Minibinder variants against a halobacterial PD(D/E)XK endonuclease domain-containing protein

Target sequence: MTVANNRERGLDVEDRACVRWPLEPIAHAHEDRNGWYDLEFTADLKGELTGPIALEGDRVECKSCWNRHAEGNGRWWIRRDNHERLVESNGWYVLAVVDRDTEDVLRMSLTRAKTVDAIIDDSWWDCGDGGRCAREFHQIYWTTVFDDLRGPQ

Starting binder: QGPPVIPESQIDQERVASWSPANQQRFREVLALLNQLEARREELTNDEKEQYEGSIALAEALANDPGFTEEQVREELIFLKDQLEPILKALN

Co-folded model of the target and the binder:
């Protein structure tokens, strides 16, 4: 088993999310969505004491990170334009943390995009004056969402 | 061979020159990885493009924003290399 294969990590997390929740990958035939999200709900997700938590057709972006890098904790990258589309459509993130050494999924949550939006709190990196990057980004350390998994300081 | 992803005109050269030699070298290595990935941009998945573009933004911010201490520059450059190298390796 190899370490640090980001493509295999991302695909494995998507597969696991589709097992845990009623989700499926978006089909190629819907390319007019520009591939800005990864999964859709195939049925309502119901809470035990309330009505549906999520609705069939709700859009989902899947984010994964390693628990640790050579220096510091892993982070999820959030691109502003995709994020805002997800928030506007009342969409969701799957946020996952994967152990870099074992490739075990340590945590995986279904989190409202609006909750992630509150964490970002309009704090976006731009590319500086006259910057070459037209897009704005934010990093979320996984420890912001999953306090119970905090690694060594 | 295309133009650099982050051209020298977009870098605060005086700031970068003030960094330790190790950080200056780390920065050069990150820039080289970014240039190699840009050359193969069409081979990246959408998720990889997002990580790559975010890495451009962070590398540019490190070089221009005095709010990053040199210790933070060190940490972020090591992270960027660790993030970018596997993406390039998967293409080769």

The site on this endonuclease domain centres on strands bearing aromatic W77, F137 and Y141 and basic K63, R75 and R79. Around them lie the target's H69–N73 and W125–R135 loops and a helix carrying R7. The 92-residue binder meets this surface mainly with helices 3 and 4. Nothing here has been assayed; structures and effects on binding are all model predictions. Each mutant is made from and compared with the template, the best design so far. Changes always refer to binder residues.

1. V5->Q. This loop valine rests against target R132. Predicted affinity is about the same, and the template stays. Glutamine only grazes R132, which suggests that the valine's packing contributes little.

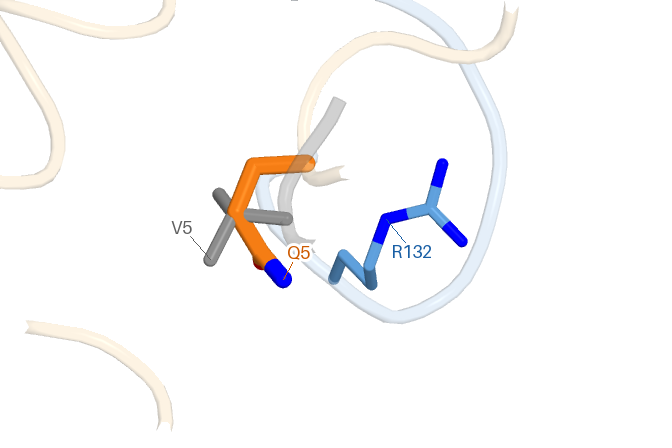
V5->Q beside target R132, with the old side chain gray, the new one orange and target residues blue. Each close-up shows one of several predicted models, with close polar atoms joined by dashes; the text follows the consensus of the predictions, so the two can differ.

2. E48->W. E48, in helix 3, lies along target R7 and forms a salt bridge with it. The mutant is expected to be a weaker binder. Its pose is uncertain, but tryptophan cannot supply the negative charge, so the lost bridge is a likely cause.

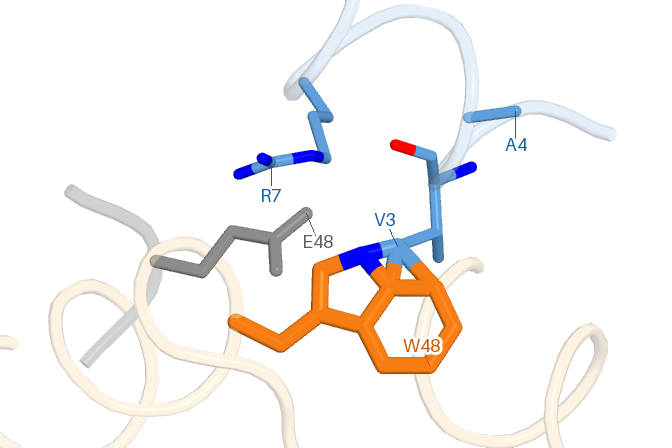
E48->W with target V3, A4 and R7.

3. E50->S/D82->E. In helix 3, E50 pairs with target K63, touches R79 and hydrogen-bonds to N82, though it sits near acidic E61. In helix 4, D82 hydrogen-bonds to target H69 and the A70 backbone and pairs with R100. Together the changes are predicted to diminish binding. No reliable pose emerges; serine's missing charge, glutamate's extra length or both could disturb these polar networks.

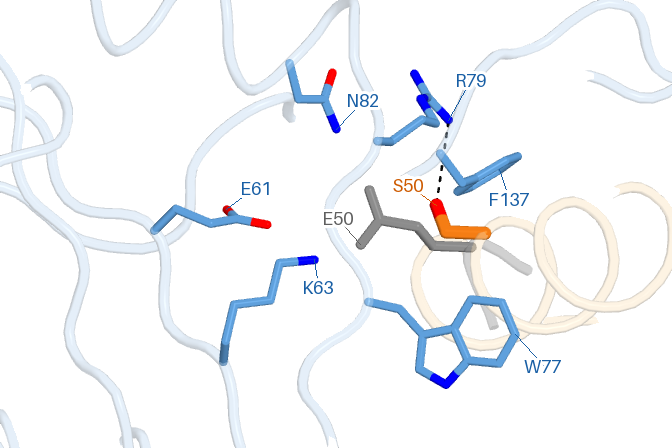
E50->S among target E61, K63, R79 and N82.

4. E50->Y. The glutamate facing target K63, R79 and N82 now changes alone. Predicted affinity is much lower. The tyrosine cannot be placed with confidence, but this result and the previous one both fit a need for an acid beside these basic residues.

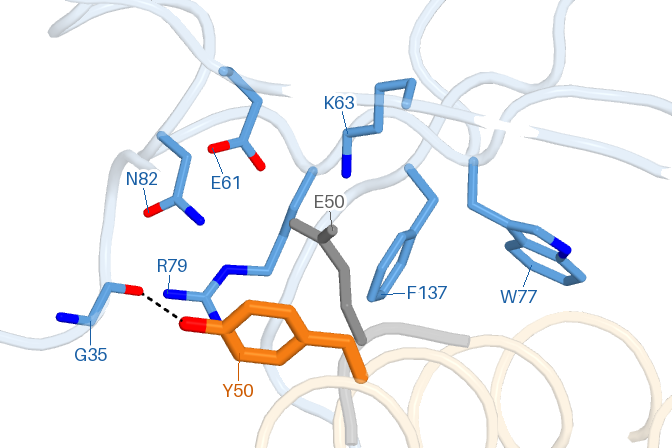
E50->Y among target K63, W77, R79 and N82.

5. F79->Y. F79, in helix 4, nestles against target H69, R75 and W77. The change is predicted to be harmless, with no clear benefit, and is not kept. Tyrosine retains that packing and adds a hydrogen bond to W77, so the shared ring probably matters more than the hydroxyl.

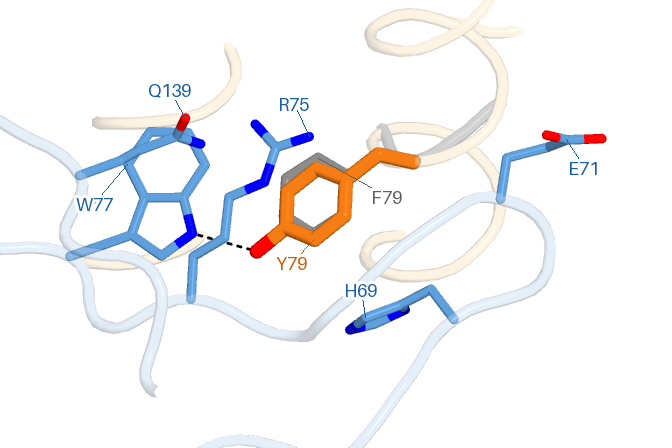
F79->Y with target H69, R75 and W77.

6. E60->W. E60, in helix 3, leans on target C127. Predicted binding is essentially unchanged, so the template stands. Tryptophan reaches target G128 as well, but covering more of this loop apparently adds little.

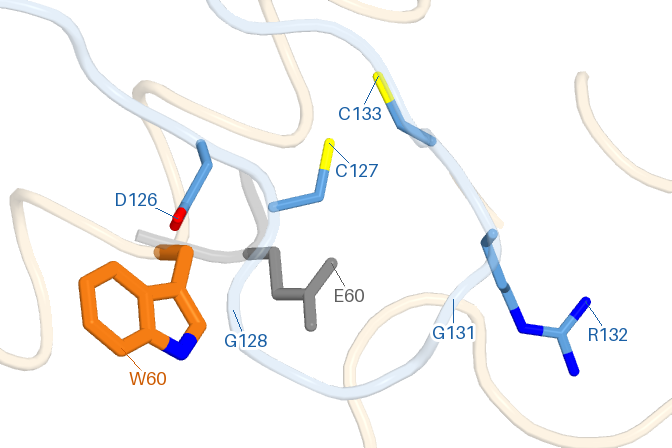
E60->W beside target D126, C127 and G128.

7. L58->D/R74->K/P86->A. L58, in helix 3, sits against target W77 and W125. In helix 4, R74 pairs with target E71 and P86 just brushes target N6. The combination is predicted to be harmful. Its geometry is unresolved; placing a charge against two tryptophans is the likeliest cost, although no change is tested alone.

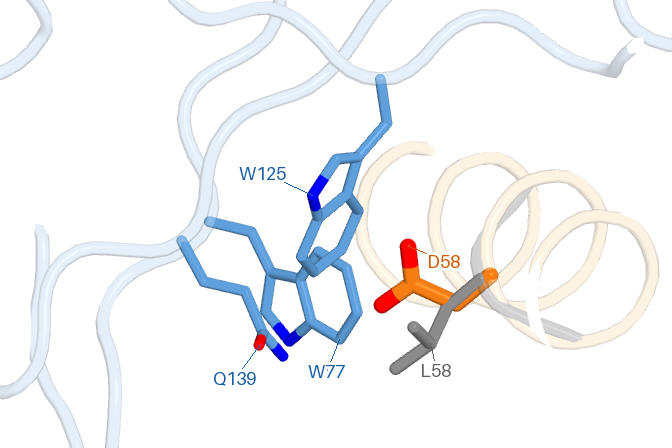
L58->D, overlaid on the template's pose, with target W77, W125 and Q139.

8. K49->L. This helix 3 lysine has no lasting contact with the target. Predicted affinity is higher, and the mutant becomes the template. Leucine only skims target R33, but elsewhere binder L44 gains a backbone hydrogen bond to R33, E76 bonds to target Y141, and D82 settles against target A70. The benefit may be indirect, perhaps because removing a positive charge near an arginine lets the binder seat better.

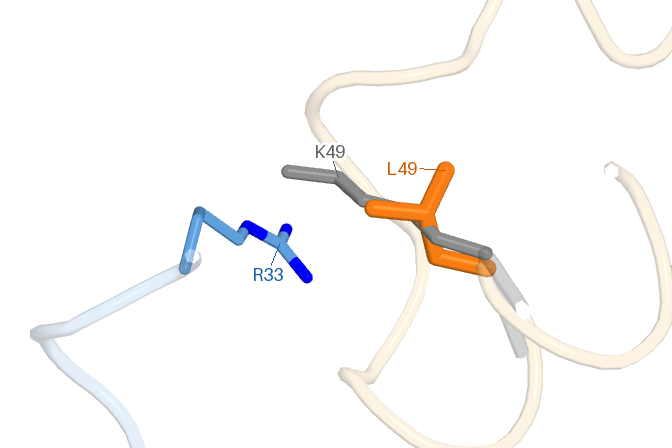
K49->L beside target R33.

9. E48->M/E53->R/N64->D. All three lie in helix 3. E48 pairs with target R7, E53 bridges to target R79 and R135 and touches F137, and N64 has no steady partner. This mutant is expected to be a far weaker binder. There is no dependable structure, but removing one acid and reversing another opposite arginines plausibly trades attraction for repulsion.

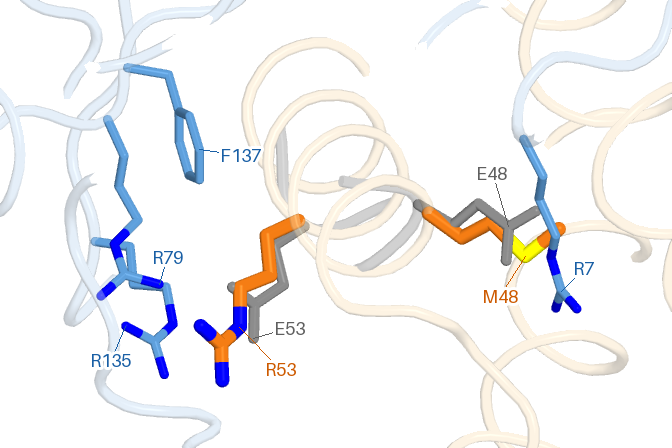
E53->R and E48->M, overlaid on the template's pose, with target R7, R79, R135 and F137.

10. G54->I/F79->D. G54, in helix 3, lightly contacts target W77 and F137, while F79 lies against target H69, R75 and W77. Predicted affinity is far lower. The model settles on no clear pose. Isoleucine may crowd a close approach and aspartate forfeits the aromatic packing, but their shares cannot be separated.

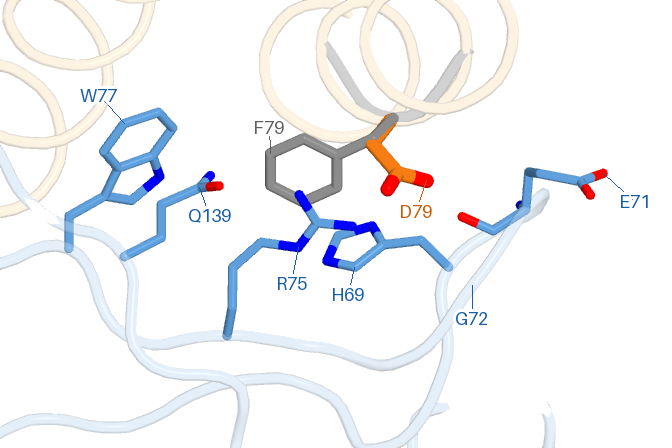
F79->D, overlaid on the template's pose, with target H69, R75 and W77.

11. A57->M/L58->A/L80->F. In helix 3, A57 touches target C127 and F137, and L58 touches target W77 and W125; L80 meets the same W77 from helix 4. The set is predicted to diminish binding sharply. No trustworthy pose is available. All three positions remain nonpolar, which suggests that size and shape matter in this patch.

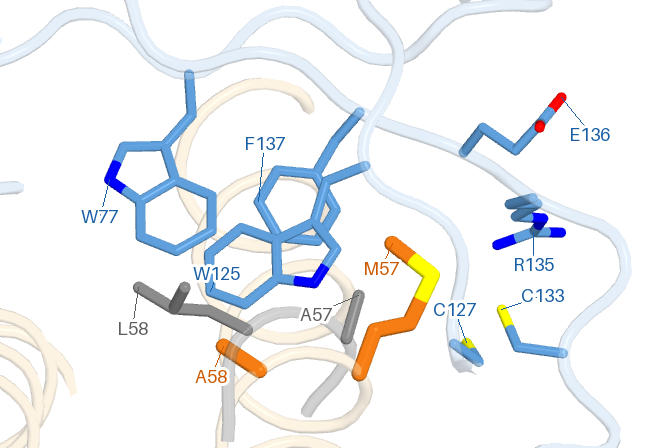
A57->M and L58->A with target W77, W125, C127 and F137.

12. E53->W/R74->D. E53 forms salt bridges with target R79 and R135, and R74 forms one with target E71. The result is expected to be a weaker binder. Tryptophan lies against target R79 and F137 without the bridges, and aspartate finds no steady partner. Binder Q83 also loses hold of target W77, and D82 its packing against target A70. The missing charge pairs are a likely explanation.

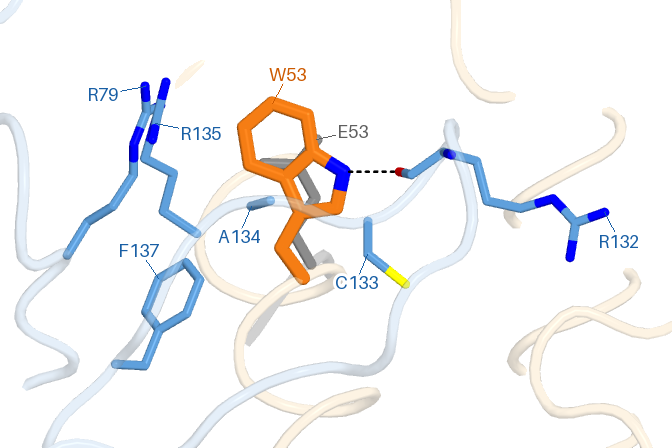
E53->W with target R79, R135 and F137.

13. E48->R/A57->G/F79->L. E48 pairs with target R7, A57 meets target C127 and F137, and F79 meets target H69, R75 and W77. These changes are predicted to be very harmful. The pose is uncertain and each is suspect: arginine would face a like charge, glycine removes packing and can loosen a helix, and leucine lacks the flat ring.

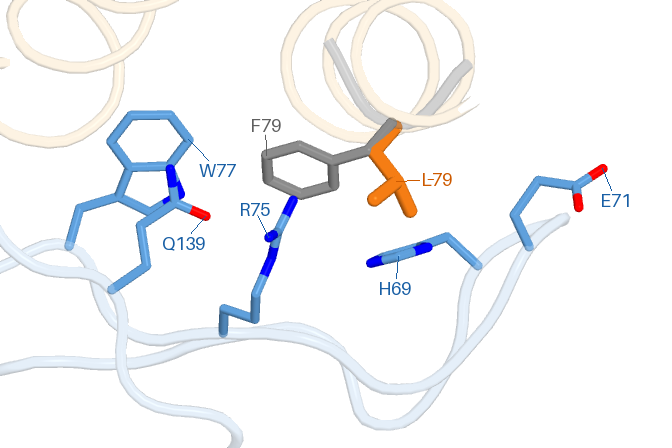
F79->L with target H69, R75 and W77.

14. L44->F/N46->D/E60->K. Loop residue L44 makes a backbone hydrogen bond to target R33, N46 in helix 3 bonds to target R33 and the A29 backbone, and E60 touches target C127. Predicted affinity is much higher, and all three changes enter the template. F44 and D46 make no steady target contact, whereas K60 keeps C127, pairs with target D126 and bonds to the G128 backbone. Binder E76 gains a bond to target Q139, though binder E71 now nears target E71. Lysine offers the most visible explanation, but the other changes may help indirectly.

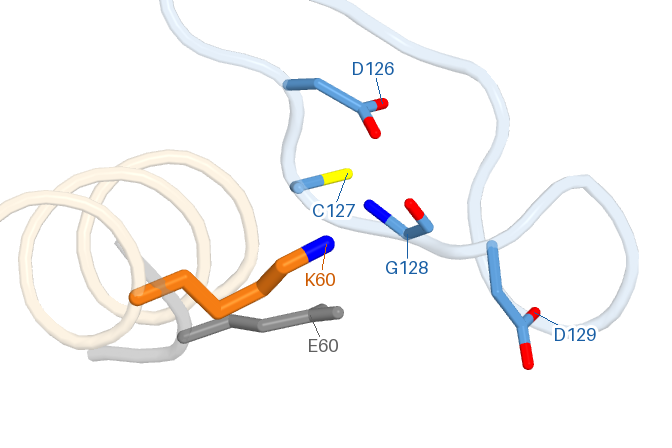
E60->K beside target D126, C127, G128 and D129.

15. E38->F/E43->D/Q83->V. In helix 2, E38 forms a salt bridge with target R132 and E43 grazes target R7. Q83, in helix 4, touches and hydrogen-bonds to target W77. The trio is predicted to diminish binding. F38 and D43 have no lasting contacts, and V83 scarcely reaches target H69, so the loss probably reflects the missing bridge, the missing W77 contact or both.

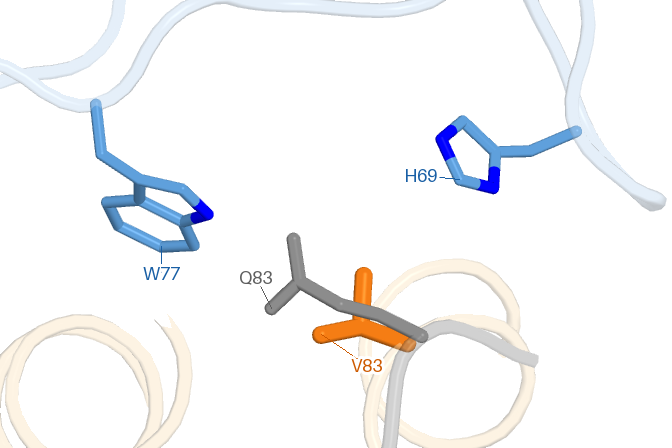
Q83->V with target H69 and W77.

16. K60->L/E76->Q. K60 engages target D126, C127 and G128. E76, in helix 4, pairs with target R75 and hydrogen-bonds to Q139 and Y141. The pair is predicted to boost binding and is carried forward. Leucine keeps only the C127 contact, glutamine hydrogen-bonds to all three of the glutamate's partners, and binder E75 gains a bond to target Y141. Neither salt bridge seems essential, perhaps because neutral groups shed water more cheaply, but the contacts do not show which change helps.

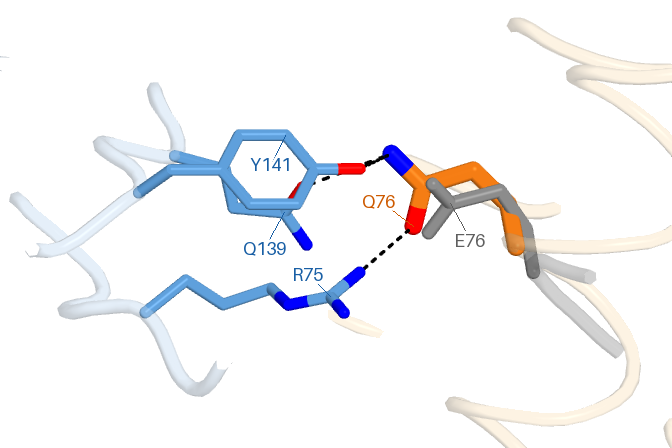
E76->Q with target R75, Q139 and Y141.

17. S55->F/Q76->N. S55, in helix 3, makes glancing contact with target W77, and Q76 bonds to target R75, Q139 and Y141. A much weaker binder is expected. Yet asparagine keeps those partners, and phenylalanine presses against W77. Binder V5 lets go of target R132, while binder Q10 and R41 make new contacts along that loop. The bulkier ring or shorter amide may shift the binder, though the contacts do not explain so large a drop.

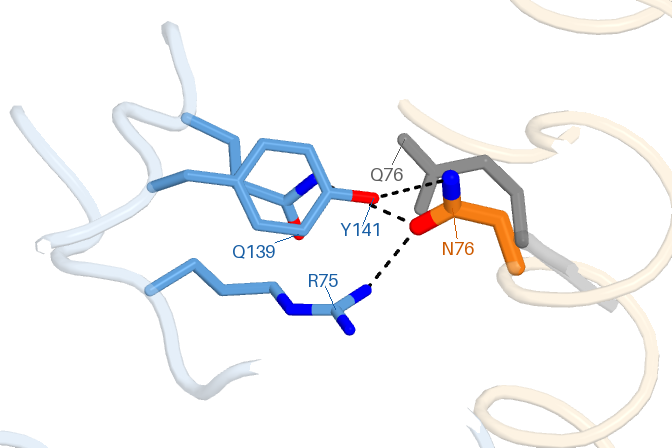
Q76->N with target R75, Q139 and Y141.

The best design is mutant 16, which carries L44->F/N46->D/K49->L/E60->L/E76->Q relative to the start. Its predicted affinity is far higher, and its interface is modelled with confidence.

Final binder: QGPPVIPESQIDQERVASWSPANQQRFREVLALLNQLEARREEFTDDELEQYEGSIALALALANDPGFTEEQVREQLIFLKDQLEPILKALN

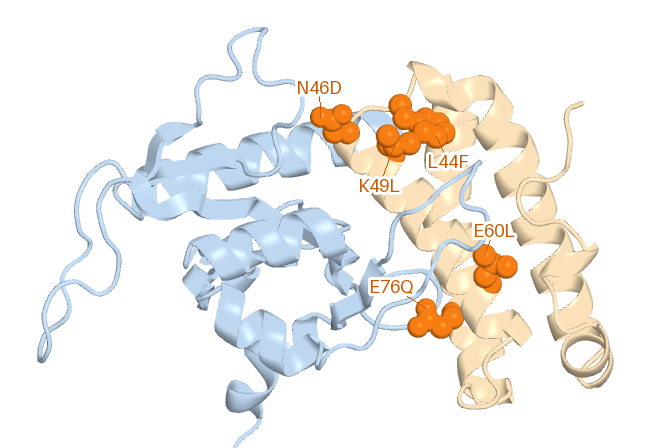
The final complex, with the target pale blue, the binder pale orange and side chains that differ from the start as orange spheres.

The predictions favor a closely fitted nonpolar centre: small A57 and leucine L58 against the patch formed by target W77, W125 and F137, and an aromatic ring at binder position 79, phenylalanine or tyrosine, against target H69, R75 and W77. Around it they favor acids facing basic target residues. The evidence is clearest for binder E48 and E50, opposite target R7 and K63; support for binder E38, E53 and D82 comes only from combined changes.

Predicted binding also benefits from leucine at binder position 49, from F44 and D46 in combination with a change at 60, and from L60 together with Q76, which bonds to target R75, Q139 and Y141. Binder positions 5 and 60 appear tolerant. The predictions argue against removing or reversing the acids at 48, 50 and 53 and, with less certainty about the individual changes, against charge at 58 or 79, bulk at 54, 55 or 57, and shorter side chains at 58, 76 or 83.